# Antibody Fv variants against a spider BTB domain protein

The target was a BTB domain-containing protein from Trichonephila inaurata madagascariensis, possibly a single domain of it.

Target sequence: MHLNSTRILKENLESLYKENLLCDTNLKTKTGSFPAHKSIHSARSTVFKEMFTHNMKEKNTEYVYMEDLNDDTVQRLLQFIYTATLLDLQWDSACNLYAAADKYEIPSLKSECSSFFKDCSSHYKSL

Starting Fv: VH: EVQLVESGGGLVQPGGSLRLSCATSGYDKHSSFVHWVRQAPGKGLEWVASIDTDDGDTNYNQRFKGRFTISLDKSKRTAYLQMNSLRAEDTAVYYCASNRRGPFYYWGQGTLVTVSS VL: DIQMTQSPSSLSASVGDRVTITCRASQSLSGSSGQNLHWYQQKPGKAPKVLISYASQLESGVPSRFSGSGSGTDFTLTISSLQPEDFATYYCQHNDDDTWTFGQGTKVEIK

Predicted complex (target, then binder):
């Protein structure tokens, strides 16, 4: 039985980003700075993978500017990238997150947001 | 470990000026924000101003527009709050606080400013 | 700018009571601004301490009797079973684009 080991792994990865350990990039919004890991983002997103693996052409990837996203959306995106979990999803936050998932090509996140929308539709039908 | 130490508080006459300092330590290479938050005796918390330690971008509570100016000396790792045209209602404990994102995780001890004849 | 109004301004409660504090935004926090709503505890003579971030995320080291919920304009902080160390003043805080706003605070006192 390894369910506890999976939970611990997720907690350890989450703590790595929350404690800013070994970060090599920084996701920057208007009001927030989110130190992060190129390798983890590249494993989870085709767009980040492309962005971080083409740096031989002197492209500066120390900062990734995300000024079109609010801090709440970015923190949810990071939570999902590091732990595959979504917390307290609401309609508007799911819409913002779906748009972010589409922009950064994270199919599993798009799928989770789509499932949330379908659950909301089923609720209305059952009323 | 991030630490913040305020200084420069004291007694000042109405109409006077005062400059507060917030010395930061435990800095790493990642950008952060420094904020000034005040608390009048027996009252709530009030955000005053913020500065991005990376690019120097500043933001102010409109209530203090034109009277208070936040600034940063990167080489000294010190933020400042210049307060002009002080009034009795500006009497408060002034905290500096810091975060990278989200809420303000790090706070100094506060410095008391008293505006009185 | 968005105003944050807390209710009640103060309350008296006994150890073991369930306490609910509300924070209401003058306009919805959904959409482009997001739910950047945070809760702090402040004890006399001390700087505030973060309890909850982004409406509902319990911070490390904060007891599980604390919880946050809400969306849009209405947010709550709940203490499921009040303990002696929970007598303090509680603040909500919101940030939009480039501004930060605290609620006026809720003082929780022993009955």
């Amino acid at each position: 039985m390894h369910l506890n080991s999976t939970r611990i792994l997720k907690e350890n990865l989450e703590s790595l980003y929350k404690e800013n350990l070994l970060c090599d990039t920084n996701l920057k919004t208007k009001t927030g700075s989110f130190p992060a890991h190129k390798s983890i983002h590249s494993a989870r997103s085709t767009v980040f993978k492309e962005m971080f693996t083409h740096n031989m052409k002197e492209k500066n990837t120390e900062y990734v500017y995300m000024e079109d996203l609010n801090d709440d959306t970015v923190q949810r995106l990071l939570q999902f990238i590091y732990t595959a979990t979504l917390l307290d999803l609401q309609w508007d936050s799911a819409c913002n997150l779906y748009a972010a998932a589409d922009k950064y090509e994270i199919p599993s996140l798009k799928s989770e947001c789509s499932s949330f929308f379908k659950d909301c539709s089923s609720h209305y039908k059952s009323l | 470990e991030v630490q913040l130490v305020e200084s420069g508080g004291g007694l000042v006459q109405p109409g006077g000026s005062l400059r507060l300092s917030c010395a930061t330590s435990g800095y790493d290479k990642h950008s952060s924000f420094v904020h000034w938050v005040r608390q009048a005796p027996g009252k709530g918390l009030e955000w005053v101003a913020s500065i991005d330690t990376d690019d120097g971008d500043t933001n102010y509570n409109q209530r203090f527009k034109g009277r208070f100016t936040i600034s940063l000396d990167k080489s000294k790792r010190t933020a400042y709050l210049q307060m002009n045209s002080l009034r009795a209602e500006d009497t408060a404990v002034y905290y500096c606080a810091s975060n990278r994102r989200g809420p303000f995780y790090y706070w100094g001890q506060g410095t008391l400013v008293t505006v009185s004849s | 700018d968005i105003q944050m109004t807390q209710s009640p301004s103060s309350l008296s409660a006994s150890v073991g009571d369930r306490v609910t504090i509300t924070c209401r935004a003058s306009q919805s926090l959904s959409g482009s601004s997001g739910q950047n709503l945070h809760w702090y505890q402040q004890k006399p003579g001390k700087a505030p301490k973060v309890l909850i971030s982004y409406a509902s995320q319990l911070e490390s080291g904060v007891p599980s009797r604390f919880s946050g919920s809400g969306s849009g304009t209405d947010f709550t902080l709940t203490i499921s079973s009040l303990q002696p160390e929970d007598f303090a003043t509680y603040y909500c805080q919101h940030n939009d684009d480039d501004t930060w706003t605290f609620g006026q605070g809720t003082k929780v006192e022993i009955k």

Numbering is sequential along each chain. Antibody residues are marked heavy or light, and all others belong to the target. In the starting complex, the heavy chain covered the strands and turn from K28 to P35, plus Y63. The light chain mainly faced N70, the helix carrying D71, D72 and Q75, and the stretch from D88 to N96. Every structure and outcome here was predicted, with no binding measurements involved.

Each variant was built on the baseline, the best design at that point.

## 1. Light G31P/S32D/G34P/Q35N

Light G31P/S32D/G34P/Q35N made predicted binding far weaker. The CDR-L1 backbone had hydrogen-bonded to N70, D72 and N96, and the variant had no reliable pose. Two prolines in place of flexible glycines may have distorted the loop, although no mutation was isolated.

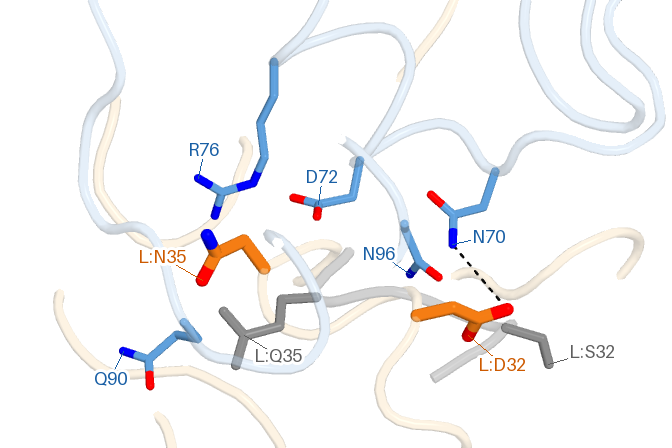
Light S32D/Q35N near N70, D72 and N96, with old side chains gray, new ones orange and target residues blue. These views use one predicted model apiece and draw its polar contacts as dashes; only those that persist from model to model count as bonds in the text.

## 2. Heavy F33Y

Heavy F33Y, applied to the starting Fv, yielded a looser predicted binder. The CDR-H1 phenylalanine had rested on T31 and G32, whereas tyrosine kept only G32. Light Y54 gained a hydrogen bond to D71, but CDR-L1 lost backbone bonds to N70 and N96. The added hydroxyl may have fitted poorly against the turn.

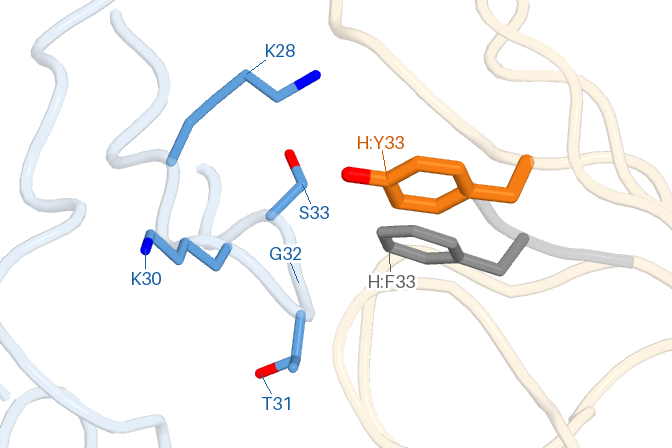
Heavy F33Y beside K28, K30, T31 and G32.

## 3. Light S30E/G34D/N95G

With light S30E/G34D/N95G, predicted binding went down sharply, and the Fv could not be placed with confidence. Light S30 had lain against D92, light G34 near D72, and light N95 in CDR-L3 had hydrogen-bonded to T31. Repulsion between acids and the loss of that bond were both plausible causes.

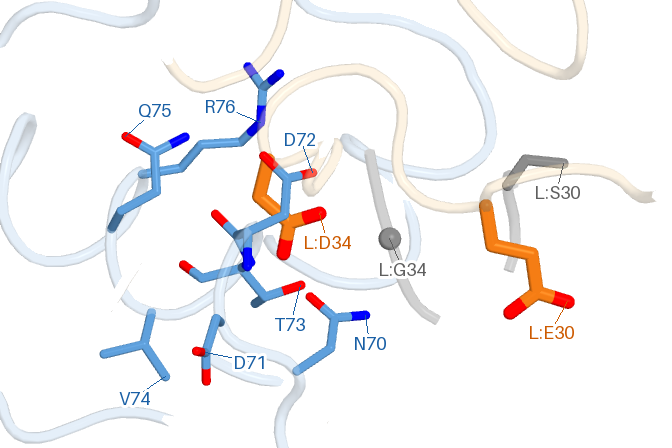
Light S30E/G34D laid onto the earlier design's pose, with N70 through R76.

## 4. Light G34S

Light G34S made modelled binding stronger and became the baseline. This CDR-L1 position went from grazing N70 and D72 to grazing D92 and S93, which hardly explained the gain. Elsewhere, heavy F33 added packing on K28 and K30, and heavy N99 bonded to the T31 backbone, while heavy R100 let go of S33. Serine may have acted indirectly by restricting the loop's shape.

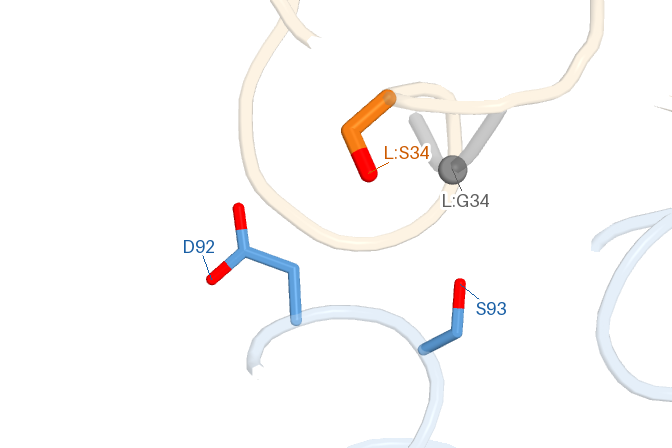
Light G34S near D92 and S93, with the earlier binder laid onto the variant's pose.

## 5. Light N36W

Light N36W yielded a far looser predicted binder with no dependable pose. In the baseline, this CDR-L1 asparagine had only brushed D71 and D72. A bulky indole probably found little room beside that acidic end of the helix.

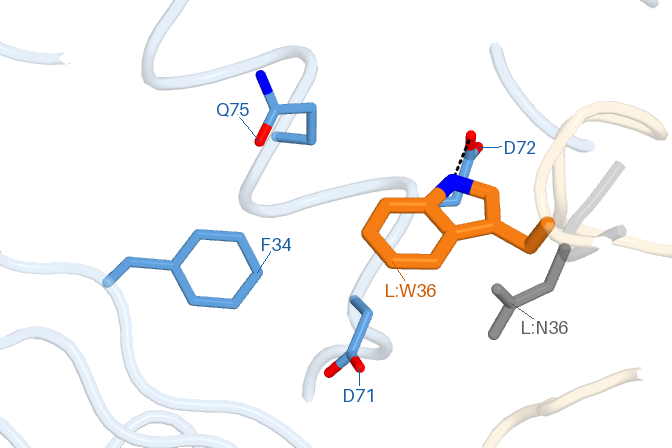
Light N36W with F34, D71, D72 and Q75.

## 6. Light Q35N

Computed binding went down steeply with light Q35N. The CDR-L1 glutamine had hydrogen-bonded to R76, D88 and S93 and leaned on Q90. Asparagine, one methylene shorter, merely lay against D72. In this baseline's pose, the polar network apparently depended on the longer reach.

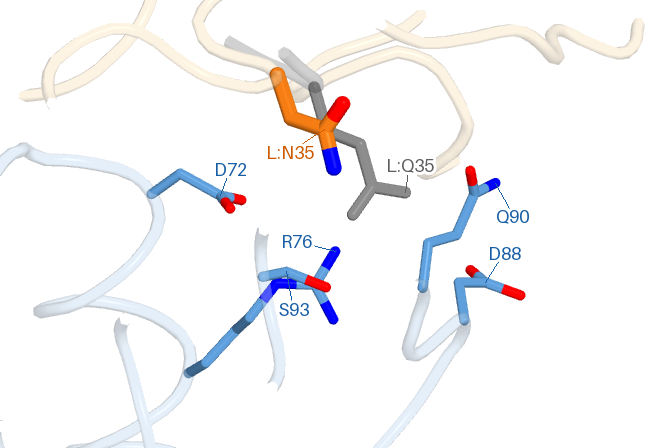
Light Q35N among D72, R76, D88, Q90 and S93.

## 7. Light Y54Q

Light Y54Q made predicted binding far weaker and left the pose uncertain. The CDR-L2 tyrosine had spread across D71, D72 and Q75. A flexible glutamine presumably could not replace the broad, flat ring on that helix face.

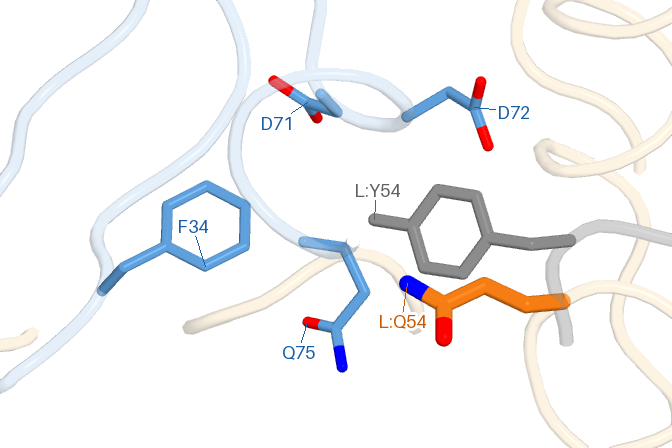
Light Y54Q with F34, D71, D72 and Q75.

## 8. Heavy F33W/R100F, light N95R

Heavy F33W/R100F with light N95R yielded a much looser modelled binder, without a trustworthy pose. Heavy F33 had covered K28 and K30 through G32, heavy R100 had contacted P35, and light N95 had bonded to T31. Larger side chains around the turn may have crowded it, but the individual effects were unresolved.

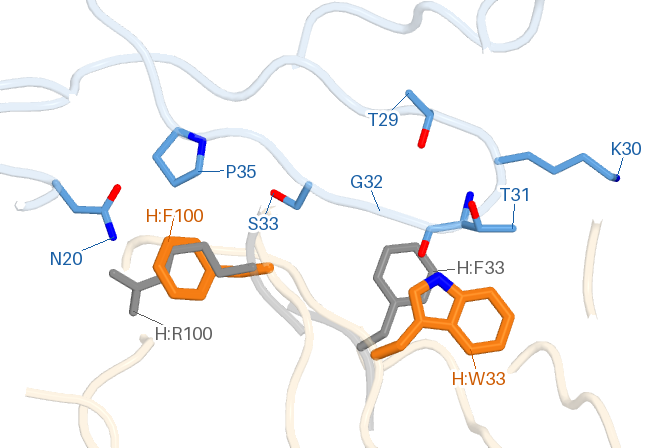
Heavy F33W/R100F near N20, T31, G32 and P35.

## 9. Heavy S32A/D54G/R101G

With heavy S32A/D54G/R101G, expected binding went down. Heavy S32 had made little contact, but heavy D54 in CDR-H2 had formed a salt bridge with K28. Heavy R101 in CDR-H3 had engaged Y17, N20, S33 and F34. The glycines kept only glancing contacts, and new hydrogen bonds elsewhere to S33 and N96 apparently did not compensate.

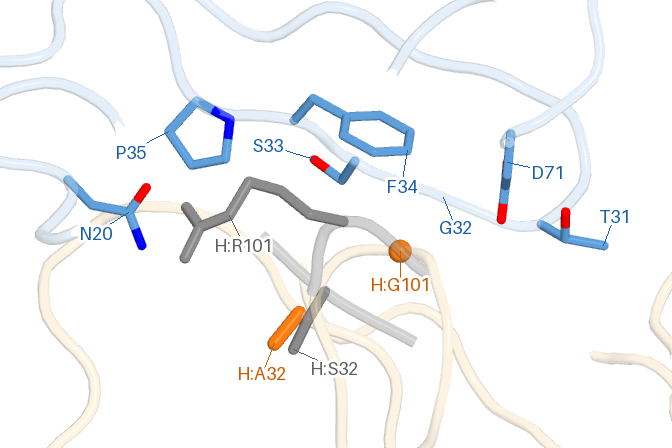
Heavy S32A/R101G with N20, S33, F34 and D71.

## 10. Heavy D28L/F33N/D52Q, light S34K

Heavy D28L/F33N/D52Q with light S34K made computed binding far weaker, and no reliable complex emerged. Heavy D28 and light S34 had contributed little direct contact. The likelier causes were removal of the heavy F33 ring from the turn and of the heavy D52 charge that paired with K28.

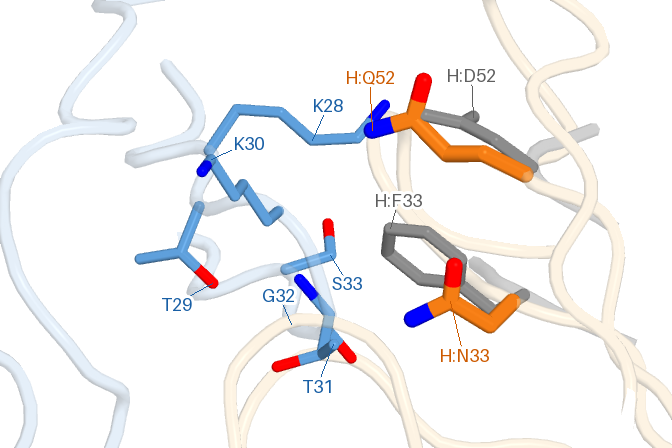
Heavy F33N/D52Q laid onto the earlier design's pose, with K28 through S33.

## 11. Heavy S31V/R101N, light Q35N/D98S

Heavy S31V/R101N with light Q35N/D98S yielded a tighter predicted binder, and all four mutations entered the baseline. Heavy N101 gave up the arginine's contacts with Y17 and N20, but sat on G32 and F34 and bonded to the S33 backbone. Heavy V31 and light S98 stayed peripheral.

Light N35 again traded its polar network for D72. This time the pose shifted, with heavy R100 bonding to the S33 backbone and light N36 to the D72 backbone, while heavy F33 left K28 and K30. The cost of light Q35N therefore seemed to depend on the accompanying mutations.

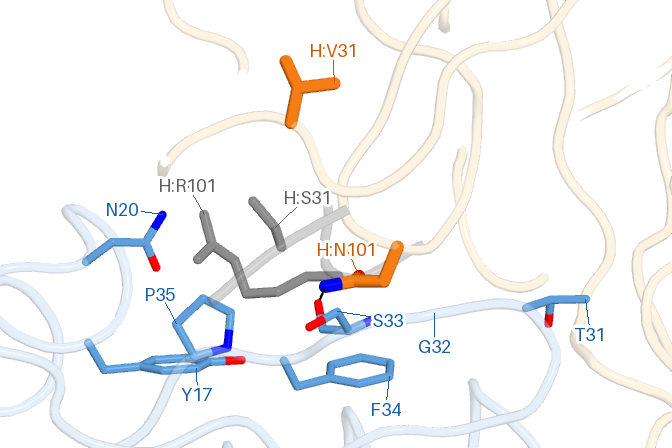
Heavy S31V/R101N with Y17, N20, G32, S33 and F34.

## 12. Heavy R100P, light S33L/S34H/N95H

Predicted binding fell a long way with heavy R100P and light S33L/S34H/N95H, leaving no credible pose. The two light serines had been marginal, but light N95 had bonded to T31 and D71, and heavy R100 had paired backbone to backbone with S33. Proline, rigid and lacking an amide hydrogen, may have disrupted that pairing.

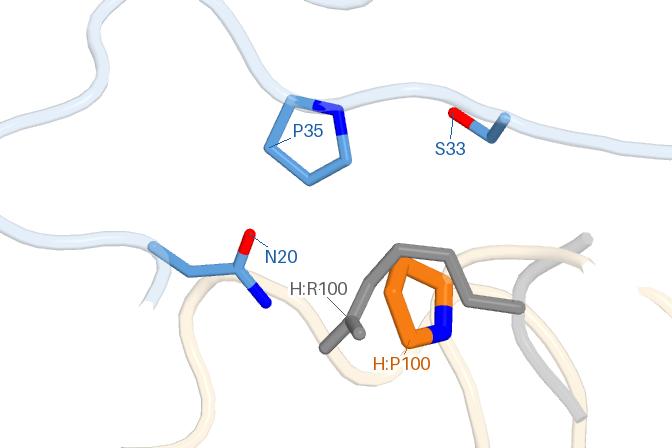
Heavy R100P beside N20, S33 and P35.

## 13. Light S32T

Light S32T made essentially no difference to modelled binding and was not kept. Serine and threonine both only skimmed N70 and N96, so the extra methyl probably had little to engage.

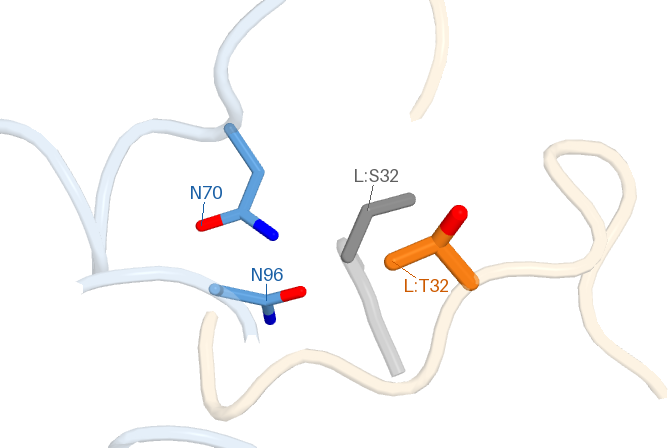
Light S32T near N70 and N96.

## 14. Heavy N101R, light G31P/S98E

Heavy N101R with light G31P/S98E yielded a far looser computed binder. The restored arginine kept the asparagine's contacts with G32, S33 and F34, and neither mutated light position made much contact. However, the pose moved, and heavy F33 came off T31 and G32. That loss may have outweighed new light-chain contacts with K30, T31 and D71.

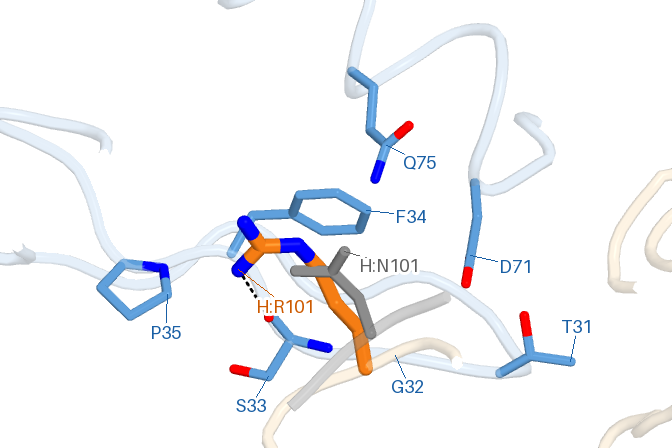
Heavy N101R with G32, S33, F34 and D71.

## 15. Heavy N99V, light S32D/Q57L

With heavy N99V and light S32D/Q57L, predicted binding went up, and all three were carried forward. Heavy V99 settled against G32, where asparagine had lacked a steady contact. Light D32 turned a faint contact with N70 into a hydrogen bond and packing, and light L57 in CDR-L2 exchanged a hydrogen bond to Q75 for packing.

The pose also shifted, bringing heavy H30 onto Y63 and heavy S32 onto K28 and S33, while heavy R100 lost its backbone bond. A closer fit across both chains was a reasonable explanation, with no single mutation shown to be responsible.

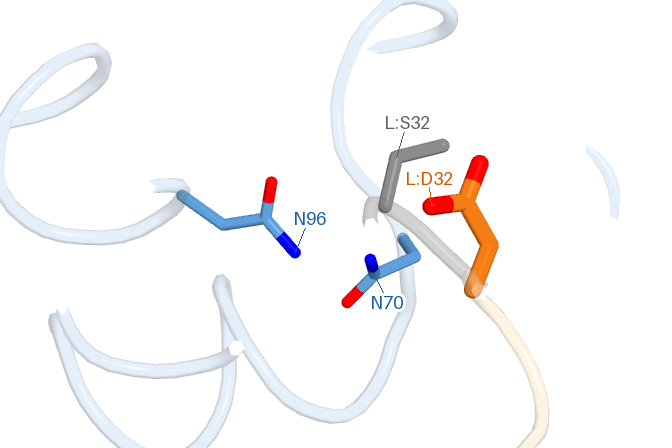
Light S32D beside N70 and N96.

## 16. Heavy S32D/D52E, light L57W

Heavy S32D/D52E with light L57W made expected binding far weaker. Heavy D32 still bonded to S33 but no longer lay against K28. Heavy E52 kept the K28 salt bridge, and light W57 reached Y17 and K18 as well as Q75. Heavy D54 lost a hydrogen bond to Y65. These modest changes did not explain so large a drop.

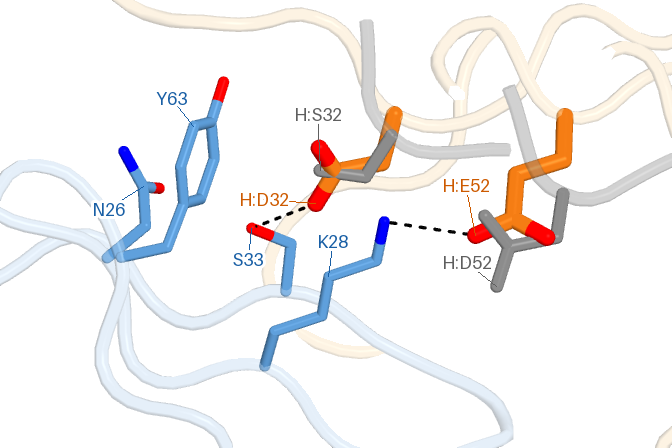
Heavy S32D/D52E with N26, K28, S33 and Y63.

## The final design and what the target wants

Variant 15 was the best design, predicted to bind far better than the start. It carried heavy S31V/N99V/R101N and light S32D/G34S/Q35N/Q57L/D98S.

Final Fv: VH: EVQLVESGGGLVQPGGSLRLSCATSGYDKHVSFVHWVRQAPGKGLEWVASIDTDDGDTNYNQRFKGRFTISLDKSKRTAYLQMNSLRAEDTAVYYCASVRNGPFYYWGQGTLVTVSS VL: DIQMTQSPSSLSASVGDRVTITCRASQSLSGDSSNNLHWYQQKPGKAPKVLISYASLLESGVPSRFSGSGSGTDFTLTISSLQPEDFATYYCQHNDDSTWTFGQGTKVEIK

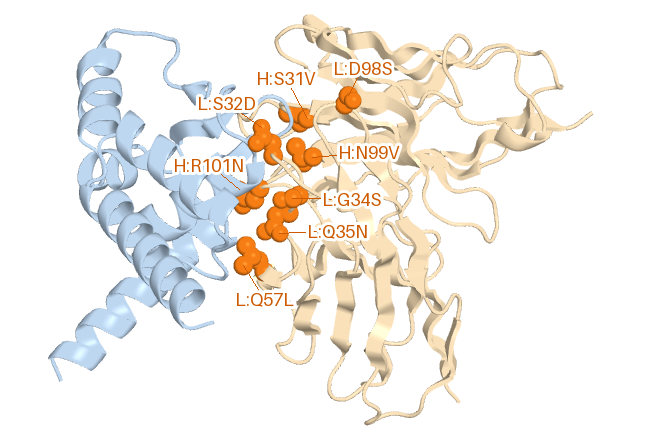
The final complex, with the target pale blue, the binder pale orange and side chains that differ from the start as orange spheres.

The predictions favored two aromatic anchors, each supported by a single mutation: phenylalanine at heavy 33 on the K30 to G32 turn, and tyrosine at light 54 across D71, D72 and Q75. Serine was also preferred to glycine at light 34, despite making little contact.

The other preferences rested on combined mutations. The favored heavy chain had aspartates at 52 and 54 for K28, a small serine at 32, valine at 99 against G32, and asparagine at 101 along S33 and F34. Heavy H30 held Y63, and heavy R100 covered N20 and P35. The favored light chain placed aspartate at 32 against N70 and leucine at 57 against Q75. Light 35 took an amide whose better length appeared to depend on the pose.

The predictions disfavored tryptophan at light 36, along with variants that put proline in CDR-L1 or CDR-H3, added acids at light 30 and 34, removed a charged partner of K28, or enlarged the side chains around the turn.